Biochemist: This site on the soluble scavenger receptor cysteine-rich protein SSC5D, from Clupeocephala, is mostly loops, mixing acidic, basic and aromatic side chains. How can an antibody Fv satisfy both charges at once?

The target: GKEWCLFWTRIWTLNIRLVNGISTCSGRVEVFRDGQWGTVFDDGWDLTDAAVVCREMGCGDAIEAIGGAYFGQGAGQIFMGSVNCLGNETILSACESRRKGMYDHSKDAGVICDRK

The starting Fv: VH: EVQLQQSGAELVKPGASVKLSCTASGFTSTNSYNHWVKQRPEQGLEWIGRIHPNNGKTRYDPKFQGKATITADTSSNSAYLQVSSLTSEDTAVYYCARDDGDDDAMHYWGQGTSVTVSS VL: DIQMTQTTSSLSASLGDRVTISCRASQDIGNNLNWYQQKPDGTVKLLIYYADELQSGVPSRFSGSGSGTDYSLTISNLEQEDVATYFCQQGDYPPYTFGGGTKLEIK

The two are predicted to dock like this:
């Protein structure tokens, strides 16, 4: 088993980040998986998905789900496509998603959250 | 054992609407989308759109925005395609299909429903 | 939209032949390329997905290959039941567009 007492705060590692936004609460969504950062594909990317991201980041409500690499193209693998959050997930990685074509970063997804 | 059963052929007048149904059985994945595909006589296949049957999320080819409406009813495991303001260009066979939750390929297909628009 | 092109609209071949059907995408689709068979009676089924993965229940004489923008479906040891129209389709980004189809006939 794991030592939950000592590691509760350390298990709370952010496995997402927002990159190249105007604040820490906007930007390209990147996901940490398999030891590396990758991106999210914008096919079907909507406010419900963005709300999960904004909440996970501690950034309040979502204002906008943005695609087309508005915040610039990322690198690495595209870890999540056809993201289909229900809205009540605590982290983006718990949402259903699909295997997609790899390495076309012209459609990387981003968010704009309410908090600044 | 995955089966998609579509409703029967339709003969309809221009200007009317038609609602086609597709009932699924044997699925094990909850992340599977229902897709609709159009095939006009002597022409190829056109993807119309998809719906997630449990949460109702849709995506359409822009060519069909306003022409086609996809809905679903989880209690009957059914998806529906409504085609409105019918013209002769809507005469086609309409297929429903489902992916398997892991990729975007349409792994399972219904038998097709023929719609004929005539005055 | 991603345009899918099958330049050959019909093919004629003999029983036992090896037949290759080509498909080109207007941009890199990351091997997210599917092949479907439509029989003369209208029945459609998936043959190959993700460029080279064989759908369950499809005979091993069907195979797929390619990457980037250029893809192929190969039917080895052609049988009478393979008379059909074959469509490629990209699954990379919606709308999930199809190629125009290649009709295969046995001479």
């Amino acid at each position: 088993g794991k030592e939950w007492c000592l590691f509760w705060t350390r298990i709370w590692t952010l496995n997402i980040r927002l990159v190249n936004g105007i604040s820490t609460c906007s930007g390209r969504v990147e996901v940490f998986r398999d030891g590396q950062w990758g991106t999210v594909f914008d096919d079907g990317w909507d406010l419900t998905d963005a709300a999960v991201v904004c909440r996970e980041m501690g950034c309040g409500d979502a204002i906008e789900a943005i695609g087309g690499a508005y915040f610039g193209q990322g690198a690495g693998q595209i870890f999540m496509g056809s993201v289909n959050c229900l809205g009540n997930e605590t982290i983006l990685s718990a949402c259903e998603s699909r295997r997609k074509g790899m390495y076309d970063h012209s459609k990387d997804a981003g968010v704009i959250c309410d908090r600044k | 054992e995955v089966q998609l059963q579509q409703s029967g052929a339709e003969l309809v007048k221009p200007g009317a609407s038609v609602k086609l149904s597709c009932t699924a059985s044997g699925f094990t994945s909850t992340n599977s989308y229902n897709h609709w595909v159009k095939q006009r006589p002597e022409q190829g296949l056109e993807w119309i759109g998809r719906i997630h049957p449990n949460n109702g999320k849709t995506r359409y080819d822009p060519k069909f925005q306003g022409k086609a409406t996809i809905t679903a009813d989880t209690s009957s495991n059914s998806a529906y395609l409504q085609v409105s303001s019918l013209t002769s260009e809507d005469t086609a066979v309409y297929y429903c299909a489902r992916d398997d939750g892991d990729d975007d390929a349409m792994h399972y297909w219904g038998q097709g429903t023929s719609v004929t628009v005539s005055s | 939209d991603i345009q899918m092109t099958q330049t050959t609209s019909s093919l004629s071949a003999s029983l036992g032949d090896r037949v290759t059907i080509s498909c080109r995408a207007s941009q890199d689709i990351g091997n997210n390329l599917n092949w479907y068979q439509q029989k003369p009676d209208g029945t459609v089924k998936l043959l190959i997905y993700y460029a080279d993965e064989l759908q369950s229940g499809v005979p091993s004489r069907f195979s797929g290959s390619g990457s980037g923008t250029d893809y192929s479906l190969t039917i080895s040891n052609l049988e009478q039941e393979d008379v059909a129209t074959y469509f490629c389709q990209q699954g990379d980004y919606p709308p999930y567009t199809f190629g125009g189809g290649t009709k295969l006939e046995i001479k």

Structural biologist: Every structure and binding effect here is a computer prediction, not a measurement. Numbering is sequential along each chain; antibody residues carry VH or VL, and the rest are the target's.

Biochemist: Take VH D104A with VL Y93W. VH Asp104 forms salt bridges with Arg98 and Lys100, while VL Tyr93 hydrogen-bonds to Asp42 and lies against it, Phe41, Asp43 and Lys107.

Structural biologist: Predicted affinity falls sharply. No reliable pose emerges, so lost charge pairing and a bulkier ring are only suspects.

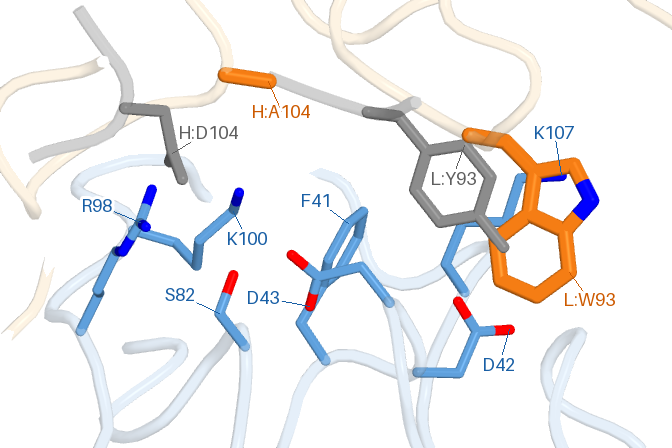
VL Y93W and VH D104A near Phe41, Asp42, Arg98 and Lys100, with old side chains gray, new ones orange and target residues blue. Here and below, any dashes link polar atoms that lie close in one sampled model; the discussion ignores those that don't recur across predictions.

Biochemist: What about VH N55T and VH R59K? The asparagine hydrogen-bonds to Asn84; the arginine grazes Asp43 and Gly44.

Structural biologist: Predicted binding is stronger, making this the best design so far. VH Thr55 keeps the hydrogen bond and nestles against Asn84 and Leu86, perhaps helped by its methyl group. VH Lys59 makes no lasting contact, though its contribution cannot be separated.

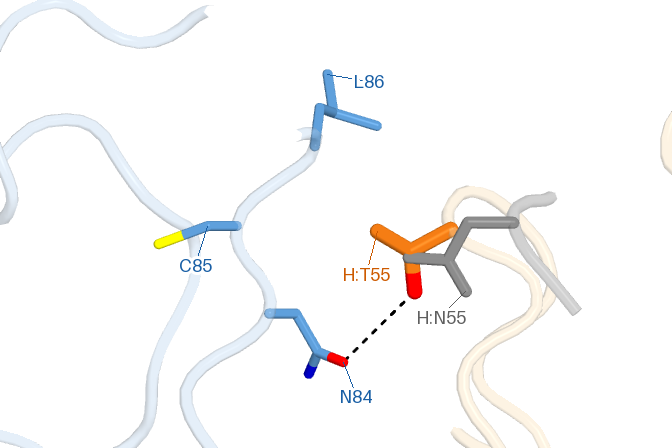
VH N55T beside Asn84, Cys85 and Leu86.

Biochemist: On that background, VH D103V and VH D104Y? The first aspartate's backbone bonds to Arg98; the second pairs with Arg98 and Lys100.

Structural biologist: The variant ranks far lower. VH Val103 retains the backbone bond and touches Arg99, and VH Tyr104 rests on Ser82 and Arg98. Packing probably cannot replace two salt bridges.

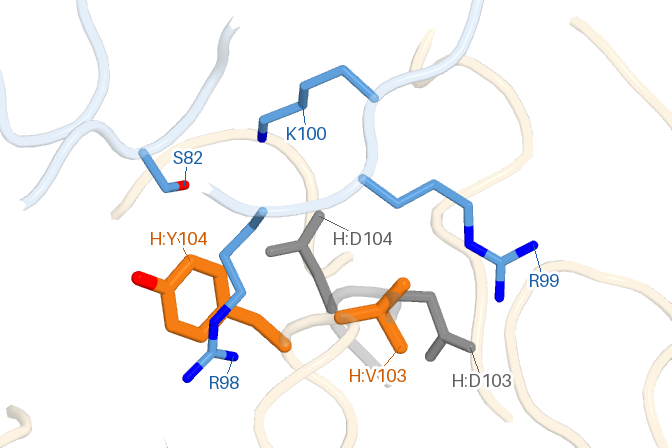
VH D103V and VH D104Y near Ser82, Arg98, Arg99 and Lys100.

Biochemist: VH Y33Q with VL P94K? The tyrosine lies against Ser82 and Arg98 and bonds to Ser82's backbone; the proline sits on Asp43.

Structural biologist: That is predicted to be very damaging. VH Gln33 keeps only Arg98, and VL Lys94 hardly reaches Asp43 or Ser82. Flexible chains may fill this space less well than rings.

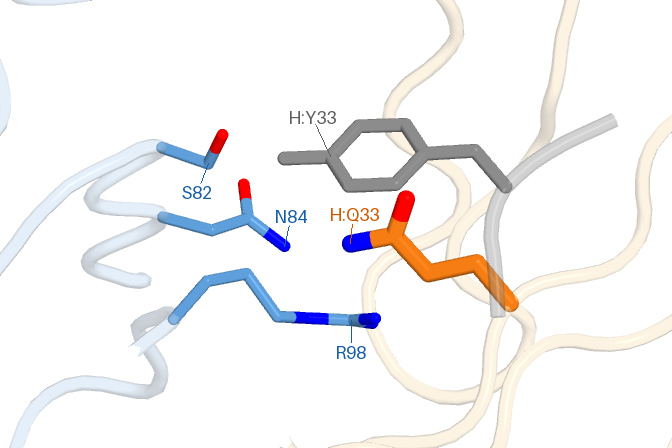
VH Y33Q near Ser82, Asn84 and Arg98.

Biochemist: VH N54R and VL D92Y? The asparagine brushes Leu86, and the aspartate sits near the target's Asp104, another negative charge.

Structural biologist: Predicted affinity rises, and both are carried forward. VH Arg54 lies along Leu86 and forms a salt bridge with Glu96. VL Tyr92 meets Phe41, hydrogen-bonds to Asp104 and bonds through its backbone to Lys100. Relieved repulsion and the new charge pair could both help.

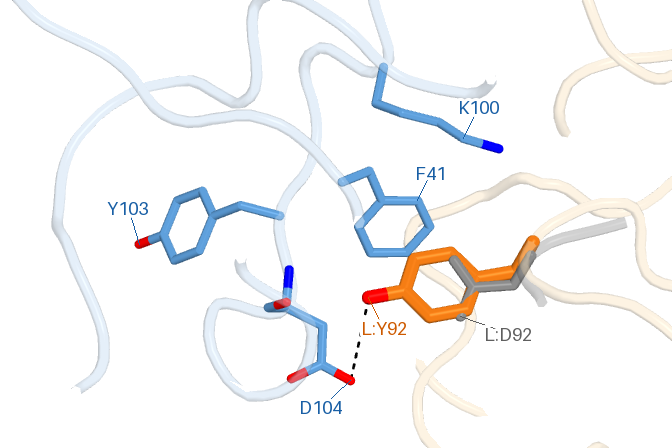
VL D92Y among Phe41, Lys100, Tyr103 and Asp104.

Biochemist: VH K57Q with VL P94Y? The lysine pairs with Asp46 and Asp49 and bonds to the backbones of Gly44 and Val83. The proline rests on Asp43.

Structural biologist: Predicted binding is much weaker, and the pose changes. VH Gln57 now meets Ala69, Gln73 and Ser106, while VL Tyr94 touches Met102. Removing the charge may release an anchor, or the larger ring may not fit.

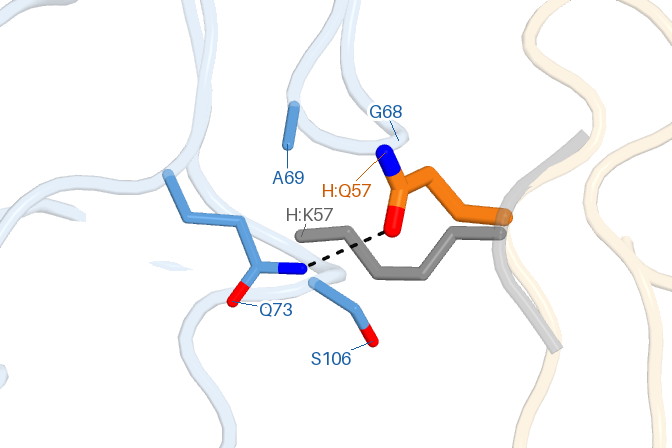
VH K57Q near Ala69, Gln73 and Ser106, with the old binder laid onto the new pose.

Biochemist: VH Y33F and VH R54H? Here the tyrosine touches Ser82 and Arg98 and hydrogen-bonds to Asn84; the arginine contacts Leu86 and Glu96.

Structural biologist: This variant ranks lower. VH Phe33, lacking the hydroxyl, keeps only Arg98, and VH His54 merely skims Leu86. Either lost polar contact might account for it.

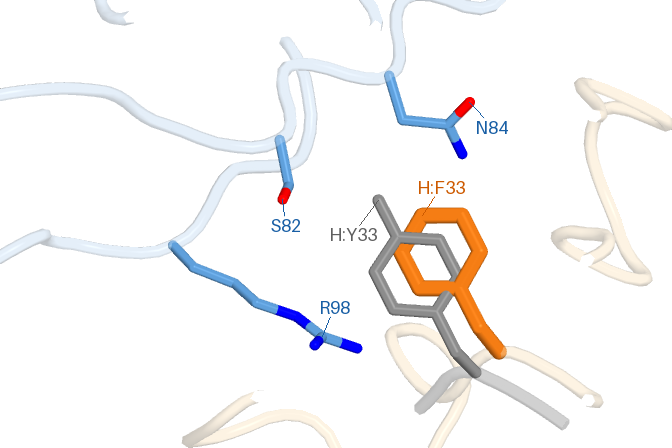
VH Y33F near Ser82, Asn84 and Arg98.

Biochemist: VH N31F with VL Y92P? The asparagine touches Glu96 and bonds to Ser97's backbone and, through its own, to Arg98. The tyrosine engages Phe41, Lys100 and Asp104.

Structural biologist: The pair is predicted to weaken binding. VH Phe31 loses the Ser97 bond; VL Pro92 keeps Lys100 but exchanges Phe41 and Asp104 for Met102. Neither side chain can donate a hydrogen bond, which probably matters.

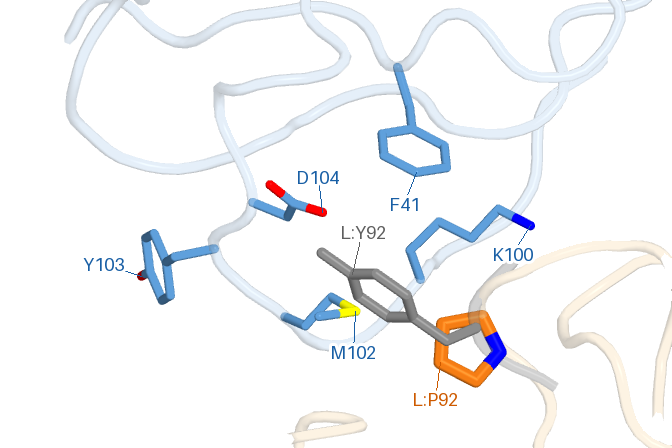
VL Y92P near Phe41, Lys100, Met102 and Asp104.

Biochemist: VL Y50W and VL Y93R? The first tyrosine grazes Lys100; the second covers Phe41, Asp43 and Lys107 and bonds to Asp42.

Structural biologist: Predicted affinity drops steeply. VL Trp50 only brushes Gly101. VL Arg93 still touches Phe41 and Lys107 but loses both aspartates, and its positive charge probably repels that lysine.

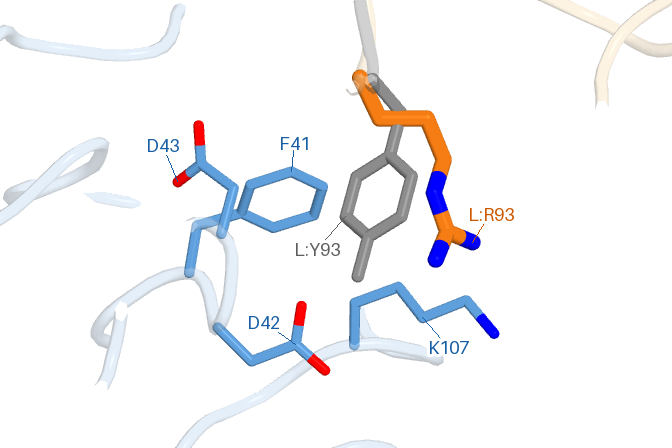
VL Y93R near Phe41, Asp42, Asp43 and Lys107.

Biochemist: VH D102E and VL Y96F? The old residues lightly touch Arg98 and Asp43, respectively.

Structural biologist: They are predicted to be tolerated, with about the same rank, and are not carried forward. Both contacts stay marginal, so these conservative substitutions presumably have little to disturb.

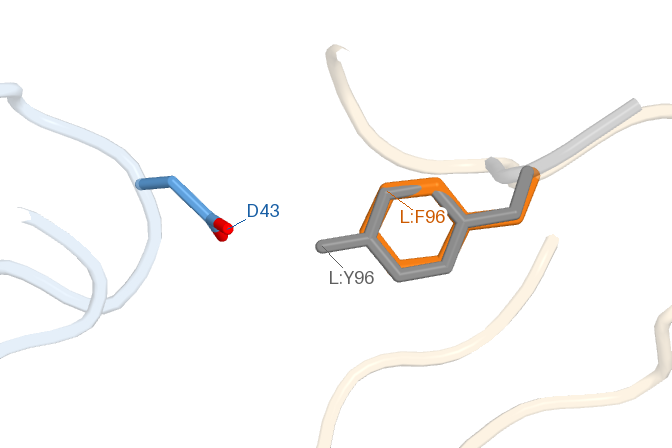
VL Y96F beside Asp43.

Biochemist: VH T30Q and VH K57R? The threonine hydrogen-bonds to Glu96; the lysine holds Asp46, Asp49, Gly44 and Val83.

Structural biologist: Predicted binding is weaker. VH Arg57 preserves the salt bridges and backbone bonds and adds Asn84 and Cys85, but VH Gln30 loses its hydrogen bond, and VL Pro94 leaves Asp43. Those losses may outweigh the additions.

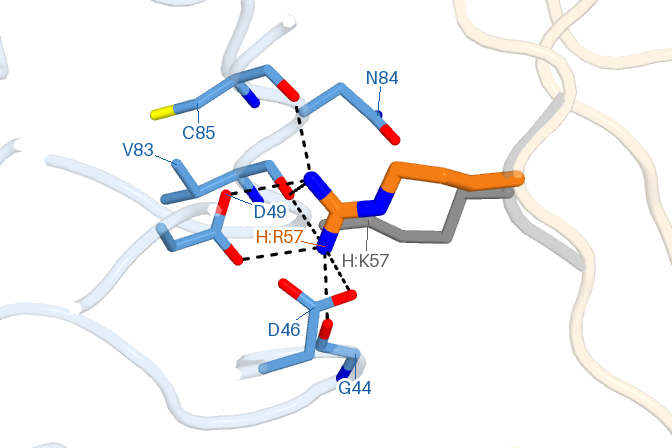
VH K57R among Gly44, Asp46, Asp49, Val83, Asn84 and Cys85.

Biochemist: VH H52R with VL Y92N? The histidine lies on Asn84 and bonds to Glu96; the tyrosine engages Phe41, Lys100 and Asp104.

Structural biologist: That ranks much lower. VH Arg52 keeps Asn84 but not Glu96, and VH Thr55 loses its packing, possibly through crowding. VL Asn92, like proline, gives up Phe41 and Asp104 for Met102, suggesting the tyrosine's reach counts.

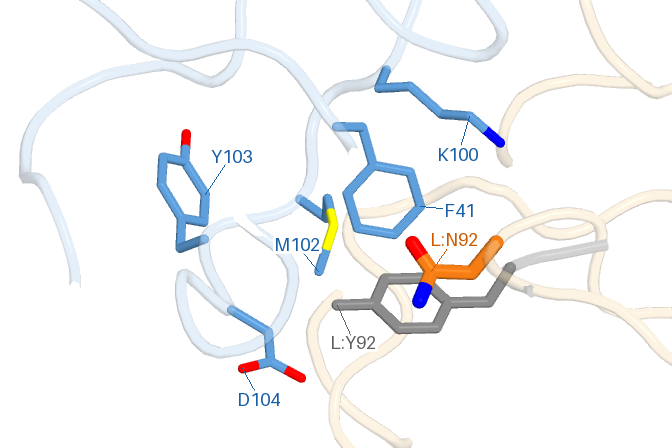
VL Y92N near Phe41, Lys100, Met102 and Asp104.

Biochemist: VH H52N and VH K57E? That replaces the histidine at Asn84 and Glu96 and the lysine at Asp46 and Asp49.

Structural biologist: They are predicted to weaken binding greatly. VH Asn52 bonds to Asp43 and Ser82 instead, while VH Glu57 loses both salt bridges and lands against Asp43, where repulsion is likely.

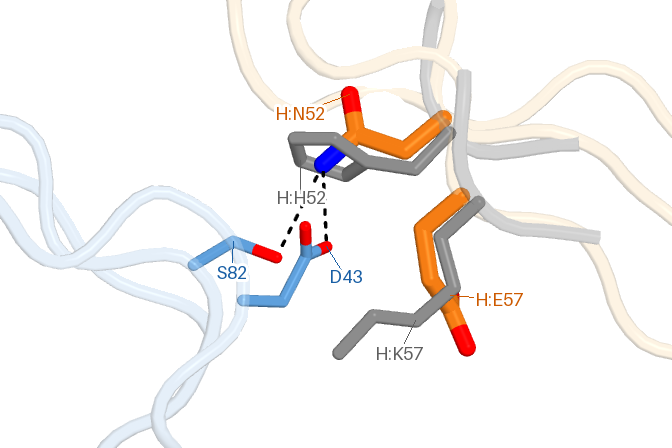
VH K57E and VH H52N near Asp43 and Ser82, with the old binder laid onto the new pose.

Biochemist: VH N31T and VH K57D? The asparagine contacts Glu96, Ser97 and Arg98; the lysine pairs with Asp46 and Asp49.

Structural biologist: Predicted affinity falls a long way. VH Thr31 retains only Glu96, and VH Asp57 faces the like charge of Asp46. This acidic patch appears to need a positive partner.

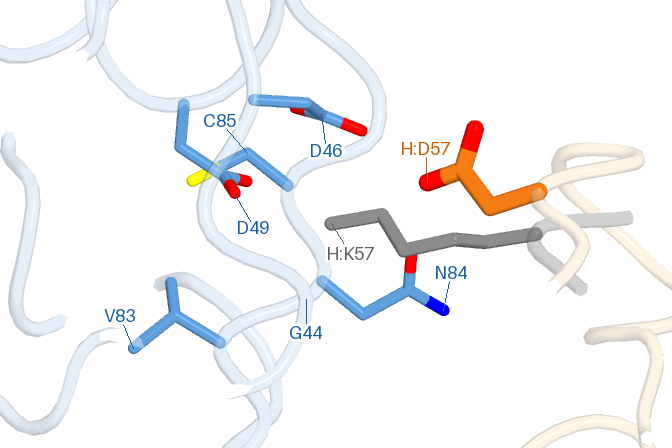
VH K57D near Gly44, Asp46, Asp49 and Val83.

Biochemist: VH R54W with VL G30Y? The arginine lies on Leu86 and pairs with Glu96; the glycine scarcely touches Met102.

Structural biologist: This is predicted to be advantageous and becomes the best design so far. VL Tyr30 lies against Tyr103 and hydrogen-bonds to Asp104's side chain and backbone, while VL Asn32 gains a bond to Tyr103. VH Trp54 only grazes Leu86, so the new tyrosine plausibly outweighs the lost salt bridge, though neither substitution appears alone.

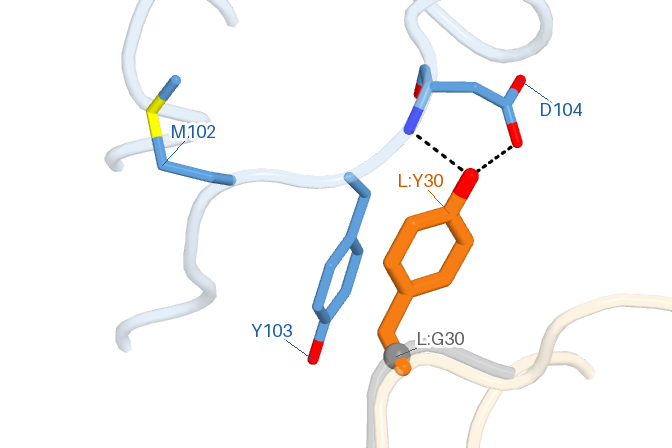
VL G30Y near Met102, Tyr103 and Asp104.

Biochemist: Which design is best overall?

Structural biologist: That last variant, which ranks far above the start and has a confidently predicted interface. It carries VH N54W, N55T and R59K, and VL G30Y and D92Y.

Its sequence: VH: EVQLQQSGAELVKPGASVKLSCTASGFTSTNSYNHWVKQRPEQGLEWIGRIHPWTGKTKYDPKFQGKATITADTSSNSAYLQVSSLTSEDTAVYYCARDDGDDDAMHYWGQGTSVTVSS VL: DIQMTQTTSSLSASLGDRVTISCRASQDIYNNLNWYQQKPDGTVKLLIYYADELQSGVPSRFSGSGSGTDYSLTISNLEQEDVATYFCQQGYYPPYTFGGGTKLEIK

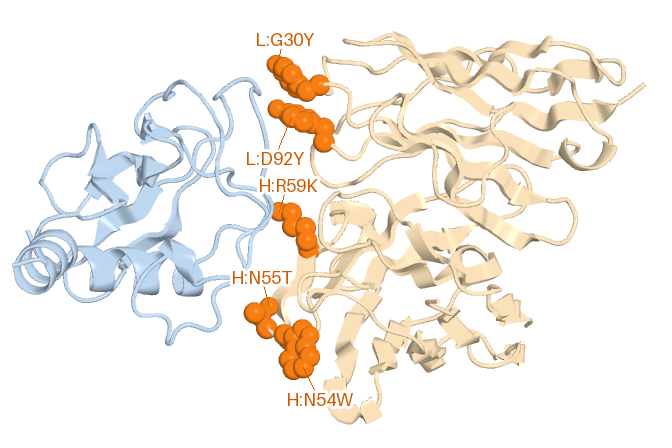
The final complex, target pale blue and binder pale orange, with side chains that differ from the start as orange spheres.

Biochemist: So what does this target want?

Structural biologist: With the caution that substitutions always come in pairs, the predictions favor complementary charges: lysine at VH 57 for Asp46 and Asp49, aspartate at VH 99 for Arg98, and aspartate at VH 104 for Arg98 and Lys100. They favor tyrosines, which both pack and hydrogen-bond, at VL 30, 92 and 93 around Phe41, Asp42, Tyr103 and Asp104, and at VH 33 by Ser82 and Arg98. Compact residues suit the remaining contacts: VH Thr30, Asn31, His52 and Thr55, and VL Pro94. They disfavor neutral or acidic residues at VH 57, removing the charge at VH 104, a positive charge beside Lys107, and replacing those tyrosines.